Our target is the dynein light chain roadblock from Diacronema lutheri, and our binder is a nanobody, numbered sequentially along its chain.

Target: MSTEIEETVKRLTSFKGVKGLFVINQDGIPIRYTFEPELVTHYAALVHQLVNQTRAIVRELDSTDDLVTLRVRSKNHELIIAPEKEYCMCVVHIPDVTHD

Starting nanobody, our first template: QVQLQESGGGLVQPGGSLRLSCAASGFTINDYIMGWFRQAPGKEREFVAASVVIFGLTNYADSVKGRFTISTDNAKNTVYLQMNSLNSGDTAVYYCAAESWLNPKSPGLYEYDYWGQGTQVTVSS

Computed backbone of the complex, before any changes:
């Protein structure tokens, strides 16, 4: 279990700006993560709610459409969310900042 | 059946540009890390660039940073490598590769699950 997962996490977290990641199941429970359990549980609950509502909005606007990705950019970081059929992958990313 | 087919290689002068394409079939590139590798004659295959497609995350080898850009077209299920400011050190066969980031079949960082047949890039004056 941990060896293959550790290699996957290493690959993904080696990308520029990635601060961490987590995977949640269909019930919003984190099943893989790089954050402390308290923090990931909080993120997972919020992301689960957001994804469910956003998916419903996309389907209501066009019933033949599906949510593919969701990107939430705030002042200090962004969440990049990829909902899949059985789970949802979430990356916490620090975008590049240019000083003037 | 999973297939990766590279195209766009050729002969180019130093300082020139080429754009490689990798058309994928049998899977959607959004579920994969898509990578470019290259192998010069008599040398080991080396990493060039990779993208975690659904997240838009990219990595580059130090030797190509600022000169090469990996990109994707999800509608065509195709990955590109834009190569600018080419020099003789870039001469190699370039391979497209794919790996499931959630369930990788191979344990090594650069041991991807599926590979294309390669396209030759030659930089000569």
């Amino acid at each position: 279990m941990s060896t293959e997962i550790e290699e996957t996490v290493k690959r993904l977290t080696s990308f520029k700006g990635v601060k961490g990641l987590f995977v949640i199941n269909q019930d919003g429970i984190p099943i893989r993560y790089t954050f402390e359990p308290e923090l990931v549980t909080h993120y997972a609950a919020l992301v689960h709610q957001l994804v469910n509502q956003t998916r419903a909005i996309v389907r209501e606007l066009d019933s033949t459409d599906d949510l593919v990705t969701l990107r939430v950019r705030s002042k200090n970081h962004e969440l990049i969310i990829a909902p899949e059929k059985e789970y949802c992958m979430c990356v916490v990313h620090i975008p590049d900042v240019t000083h003037d | 059946q999973v297939q990766l087919q590279e195209s766009g290689g050729g002969l180019v002068q130093p300082g020139g540009s080429l754009r490689l394409s990798c058309a994928a079939s049998g899977f959607t590139i959004n579920d994969y890390i898509m990578g470019w590798f290259r192998q010069a004659p008599g040398k080991e295959r080396e990493f060039v660039a990779a993208s975690v497609v659904i997240f838009g995350l990219t990595n580059y080898a130090d030797s190509v940073k600022g000169r090469f850009t990996i990109s994707t077209d999800n509608a065509k299920n195709t990955v590109y490598l834009q190569m600018n400011s080419l020099n003789s050190g870039d001469t190699a066969v370039y391979y497209c590769a794919a790996e499931s980031w959630l369930n990788p079949k191979s344990p090594g960082l650069y041991e991807y699950d599926y590979w294309g047949q390669g396209t030759q890039v030659t930089v000569s004056s």

The structures and every change in binding described here are computed by a structure prediction model that scores the interface of each variant; none has been measured.

We begin in CDR2 with the double mutant V52M plus L57N, which is expected to reduce affinity. In the template, V52 rests against L12 and F15 of the target, and L57 reaches the target's F15, V18 and H93. In the mutant neither new side chain is placed with confidence. Polar N57 probably suits this greasy patch less well than leucine, but the two swaps came together, so we cannot divide the blame. The template stays.

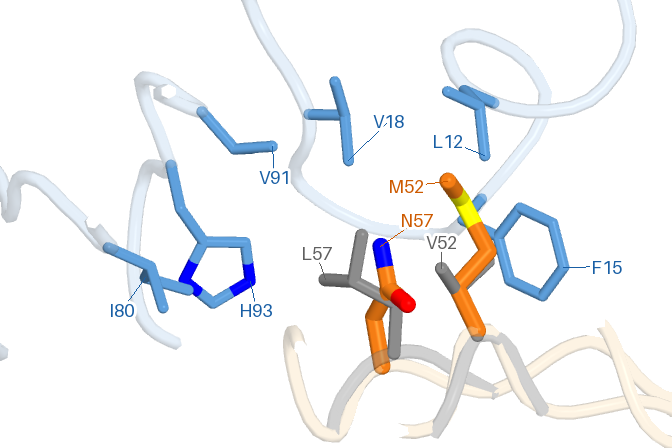
V52M and L57N laid onto the earlier design's pose, with the old side chains in gray, the new ones in orange and target residues L12, F15, V18, I80, V91 and H93 in blue. Each close-up shows one of several predicted models, with close polar atoms joined by dashes; the text goes by what most predictions agree on, which may be fewer bonds.

The next mutant carries S51E and L57F, again in CDR2, and it too is predicted to reduce affinity. S51 has only a glancing contact with the target's F15, while L57 is the well-packed residue just described. The model is unsure where either replacement goes. Phenylalanine keeps the greasy character but is bulkier, so size may be a problem at 57; the added charge at 51 could equally be responsible. We keep the template.

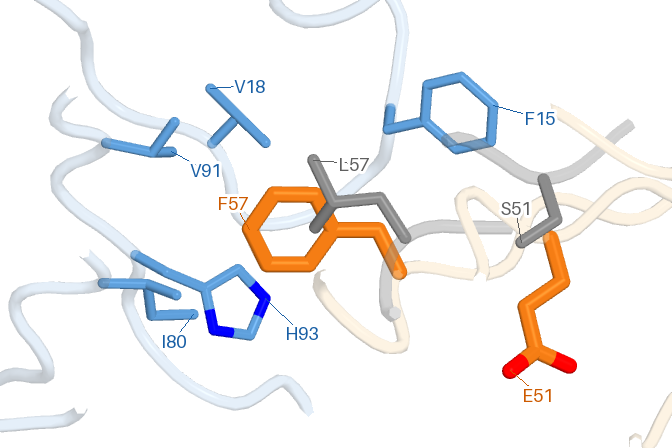
S51E and L57F, shown with target residues F15, V18, I80, V91 and H93.

Now to CDR3, with E99R and G108Q together. The modelled result is reduced affinity. The template's E99 forms a salt bridge with R11 on a target helix, and the backbone of G108 hydrogen-bonds to the same R11. Neither contact can be relied on in the mutant. Putting an arginine where a glutamate faced R11 swaps attraction for likely repulsion, though the G108Q swap may contribute as well. The template is unchanged.

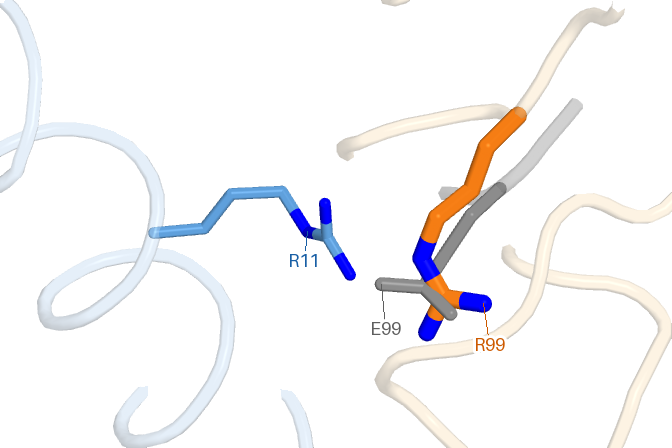
E99R, shown with target residue R11.

Back in CDR2, the single swap I54R is expected to enhance affinity strongly. I54 packs against T69 and A82 of the target. R54 still lies along A82, adds V68, and its side chain hydrogen-bonds to T69 and to the backbone of V68 and P83. It also forms a salt bridge with the target's E84. The likely reason is that arginine's positive charge answers E84, which isoleucine cannot do. Elsewhere, W101 now packs on T8 and P104 on E7. This mutant becomes the template.

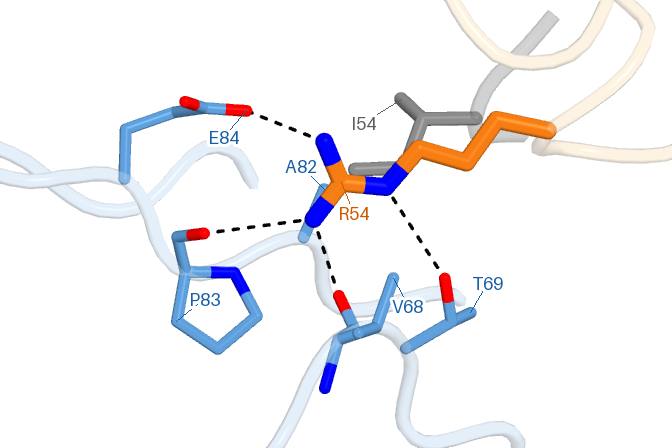
I54R, shown with target residues V68, T69, A82, P83 and E84.

With R54 in place, we pair W101F with P107T in CDR3, and this is predicted to reduce affinity. F101 keeps what W101 had at the target's T8: the packing and a hydrogen bond from its own backbone. Residue 107 makes only light contact before and after. What disappears is at a distance, where R54 loses its hydrogen bonds to T69 and the backbone of V68. The local contacts do not tell us why, or which swap matters. The template stands.

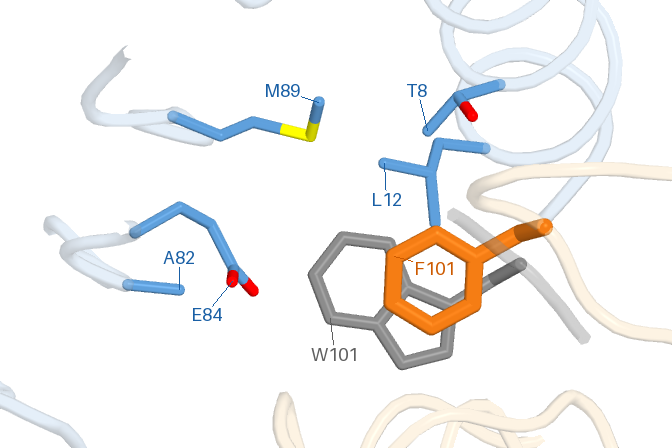
W101F, shown with target residues T8, L12, A82, E84 and M89.

A50R with F55Y, both in CDR2, is expected to reduce affinity sharply. A50 is a small residue against the target's F15. F55 sits among L12, I80, A82, M89 and V91, and its backbone hydrogen-bonds to R71. Neither replacement settles into a confident position. A long, charged side chain at 50 and an added hydroxyl at 55 both look costly in such greasy surroundings, but the pair cannot be separated. We retain the template.

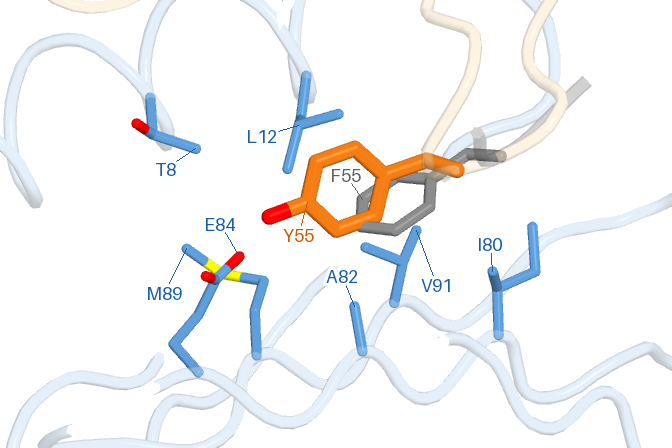
F55Y, shown with target residues T8, L12, I80, A82, E84, M89 and V91.

L57I tests position 57 alone, and the prediction is again reduced affinity. I57 holds on to the target's F15 and H93 but trades V18 for I80, while L109 picks up a contact with S14. Leucine and isoleucine are equally greasy and equal in size, so the difference is probably one of shape. The template keeps its leucine.

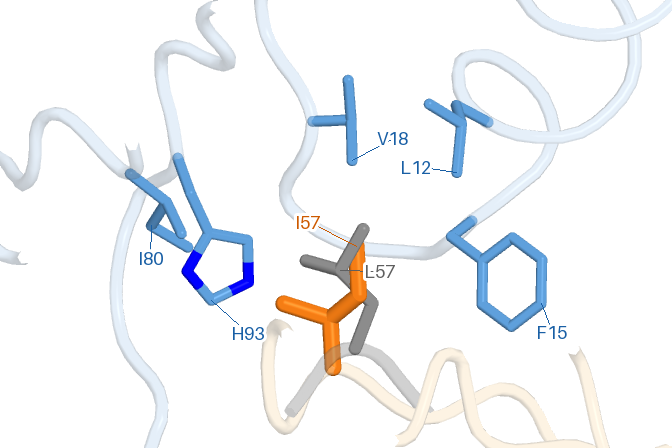
L57I, shown with target residues L12, F15, V18, I80 and H93.

V52I, also alone, is expected to reduce affinity strongly. Valine at 52 packs on the target's L12 and F15; isoleucine, just one carbon larger, has no dependable placement. The space here may simply be tight, which would also fit the earlier result with methionine at this position. V52 remains in the template.

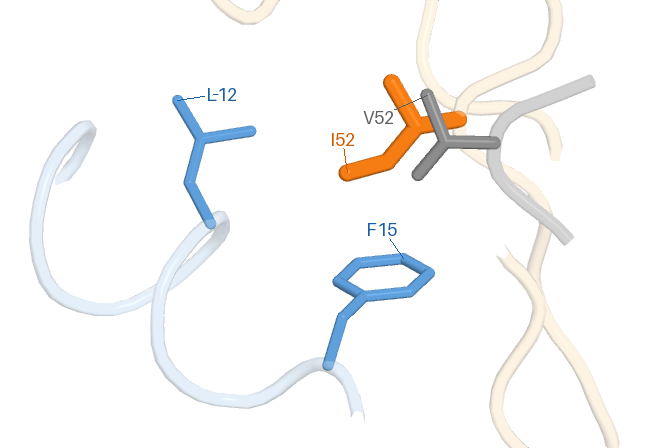
V52I, shown with target residues L12 and F15.

In CDR3, S106G is predicted to enhance affinity. On paper it loses something: the backbone of S106 hydrogen-bonds to the target's R11, whereas G106 only brushes E7 and R11. The listed contacts therefore do not explain the gain. Glycine does give a loop more freedom, and that may help, but nothing here proves it. The mutant is our new template.

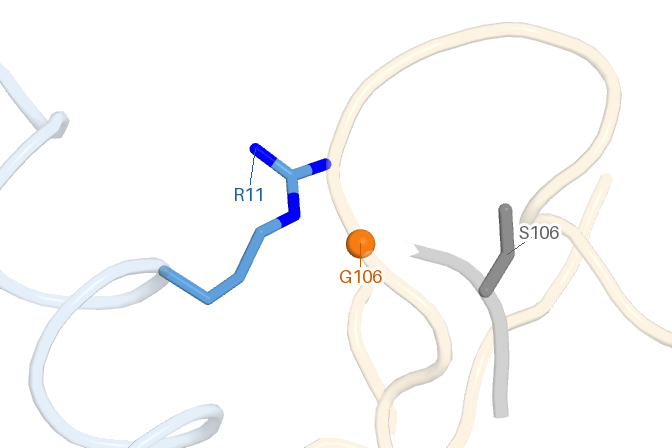
S106G, shown with target residue R11.

Y112I, near the end of CDR3, is expected to reduce affinity. Y112 hydrogen-bonds to the target's R11, and I112 makes no lasting contact at all. Two neighbors suffer too: W101 loses M89, and L102 loses E84. Isoleucine's side chain cannot form a hydrogen bond, which plausibly accounts for part of the loss. The template is kept.

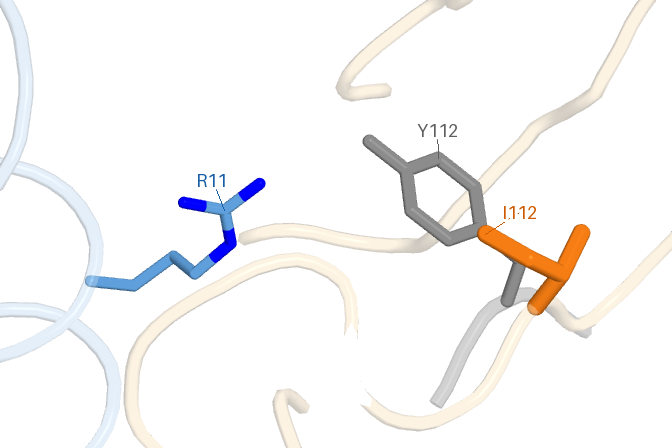
Y112I, shown with target residue R11.

Next comes W101P, for which the model expects reduced affinity. The hydrogen bond from the backbone of residue 101 to the target's T8 survives. The packing on T8, L12 and M89 does not, and L102 again loses E84. Proline is much smaller than tryptophan, so missing contact surface is a reasonable explanation. We return to the template.

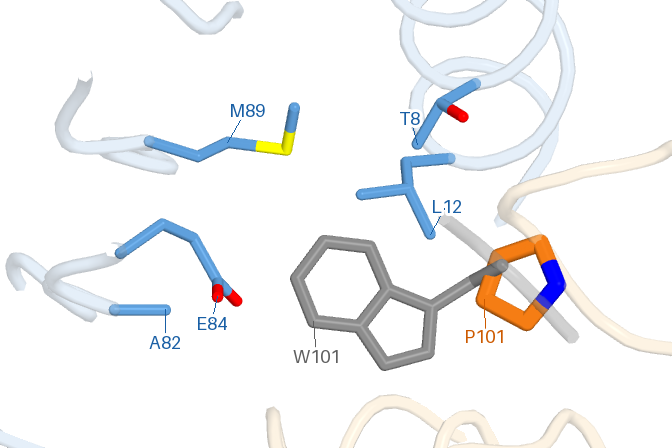
W101P, shown with target residues T8, L12, A82, E84 and M89.

W101Y joined with Y110W is predicted to enhance affinity. Y101 keeps the backbone hydrogen bond to T8 and the packing on T8 and L12, giving up only M89. Y110 had no lasting contact with the target, but W110 packs on K10 and R11. The backbone of G108 also gains a hydrogen bond to E7. Tryptophan's broad ring offers more surface to the long side chains of K10 and R11, a likely help, though the swaps were not tested apart. This mutant takes over as template.

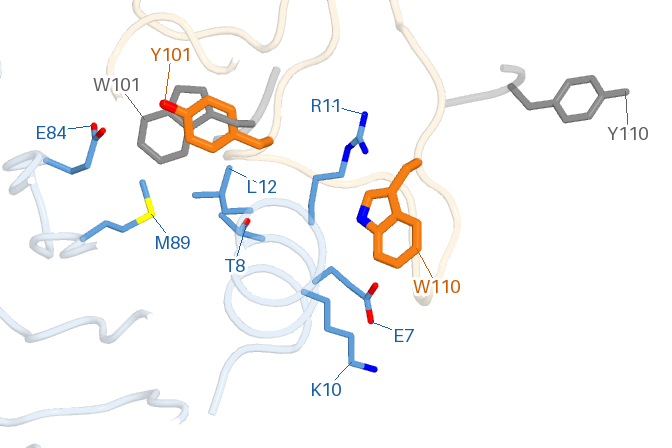
W101Y and Y110W, shown with target residues E7, T8, K10, R11, L12, E84 and M89.

R54H revisits the CDR2 arginine and is expected to reduce affinity. H54 still packs on V68 and A82 of the target and hydrogen-bonds to the backbone of V68; it even adds contacts with T69. Gone are the salt bridge with E84 and the hydrogen bond to the backbone of P83. Histidine is shorter and usually less charged than arginine, so it probably answers E84 less well. R54 stays in the template.

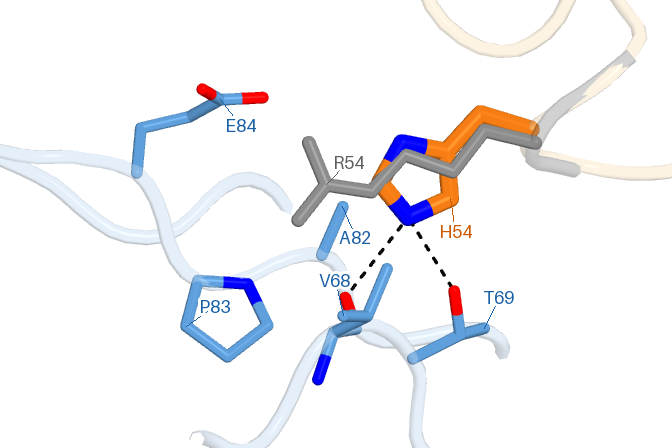
R54H, shown with target residues V68, T69, A82, P83 and E84.

I33V, in CDR1, is combined with P107R, in CDR3, and the prediction is reduced affinity. I33 packs on the target's R11 and F15, but the smaller V33 only grazes them. Residue 107 stays marginal. Y101 loses L12, P104 loses E4, and the backbone of G108 loses E7. Lost bulk at 33 may be part of the cause, with P107R still a possible contributor. The template holds.

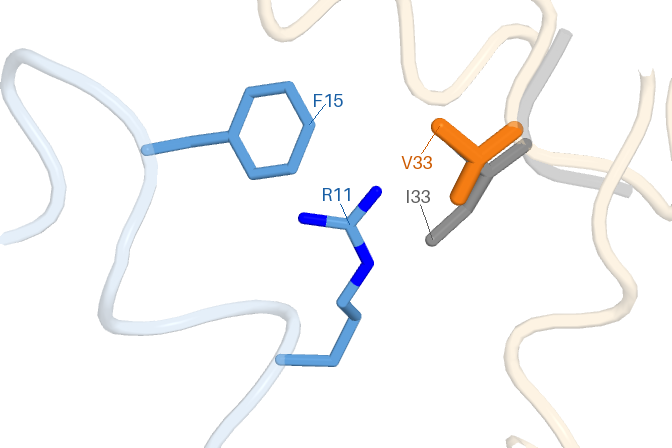
I33V, shown with target residues R11 and F15.

N59G with Y112N is expected to reduce affinity sharply. The side chain of N59, in CDR2, hydrogen-bonds to the backbone of S14 and K16 and packs on F15, all on the target. Y112 now has only a slight contact with R11. Both replacements are poorly defined in the model. Glycine has no side chain to make N59's bonds, a probable cost, but Y112N may add to it. We keep the template.

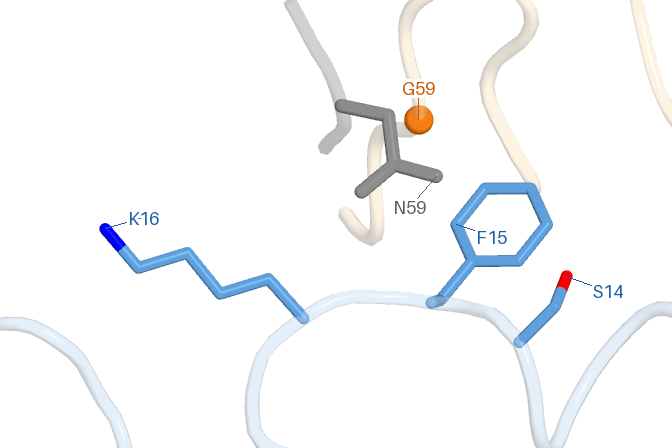
N59G, shown with target residues S14, F15 and K16.

Finally, I33G tests position 33 alone, and it is predicted to reduce affinity strongly. G33 has no lasting contact with the target's R11 or F15, and the same contacts of Y101, P104 and G108 vanish as with I33V. Removing the whole side chain probably leaves a gap against F15. The template is not replaced.

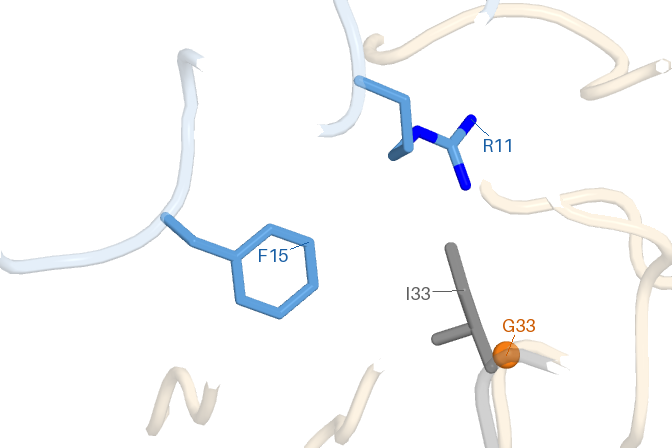
I33G, shown with target residues R11 and F15.

The overall best is therefore the template carrying I54R, S106G, W101Y and Y110W, with a predicted affinity far above that of the starting nanobody, though the model is only moderately confident in its interface.

Final nanobody: QVQLQESGGGLVQPGGSLRLSCAASGFTINDYIMGWFRQAPGKEREFVAASVVRFGLTNYADSVKGRFTISTDNAKNTVYLQMNSLNSGDTAVYYCAAESYLNPKGPGLWEYDYWGQGTQVTVSS

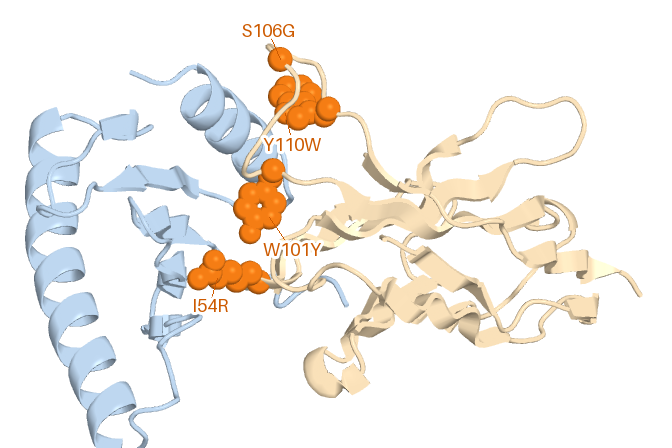
The whole final complex, with the target in pale blue, the binder in pale orange and the side chains that differ from the start as orange spheres.

What does this target want from a binder? The predictions favor a greasy, closely fitted center around the target's F15, L12 and strand residues. That means isoleucine at 33, valine at 52 and leucine at 57, where even close relatives score worse. Alanine at 50 and phenylalanine at 55 also look worth keeping, though they were changed only together. At the rim, charge and hydrogen bonding matter more. Arginine at 54 suits E84 better than isoleucine or histidine, N59 appears to be a useful anchor to the loop around F15, and E99 is a sensible partner for R11. In CDR3, an aromatic residue at 101 is favored over proline, with tyrosine there and tryptophan at 110 good as a pair. Glycine at 106 helps for reasons the contacts leave open. The predictions advise against extra bulk at 52, lost bulk at 33, and, more tentatively, positive charge facing R11 or polar groups in the greasy center.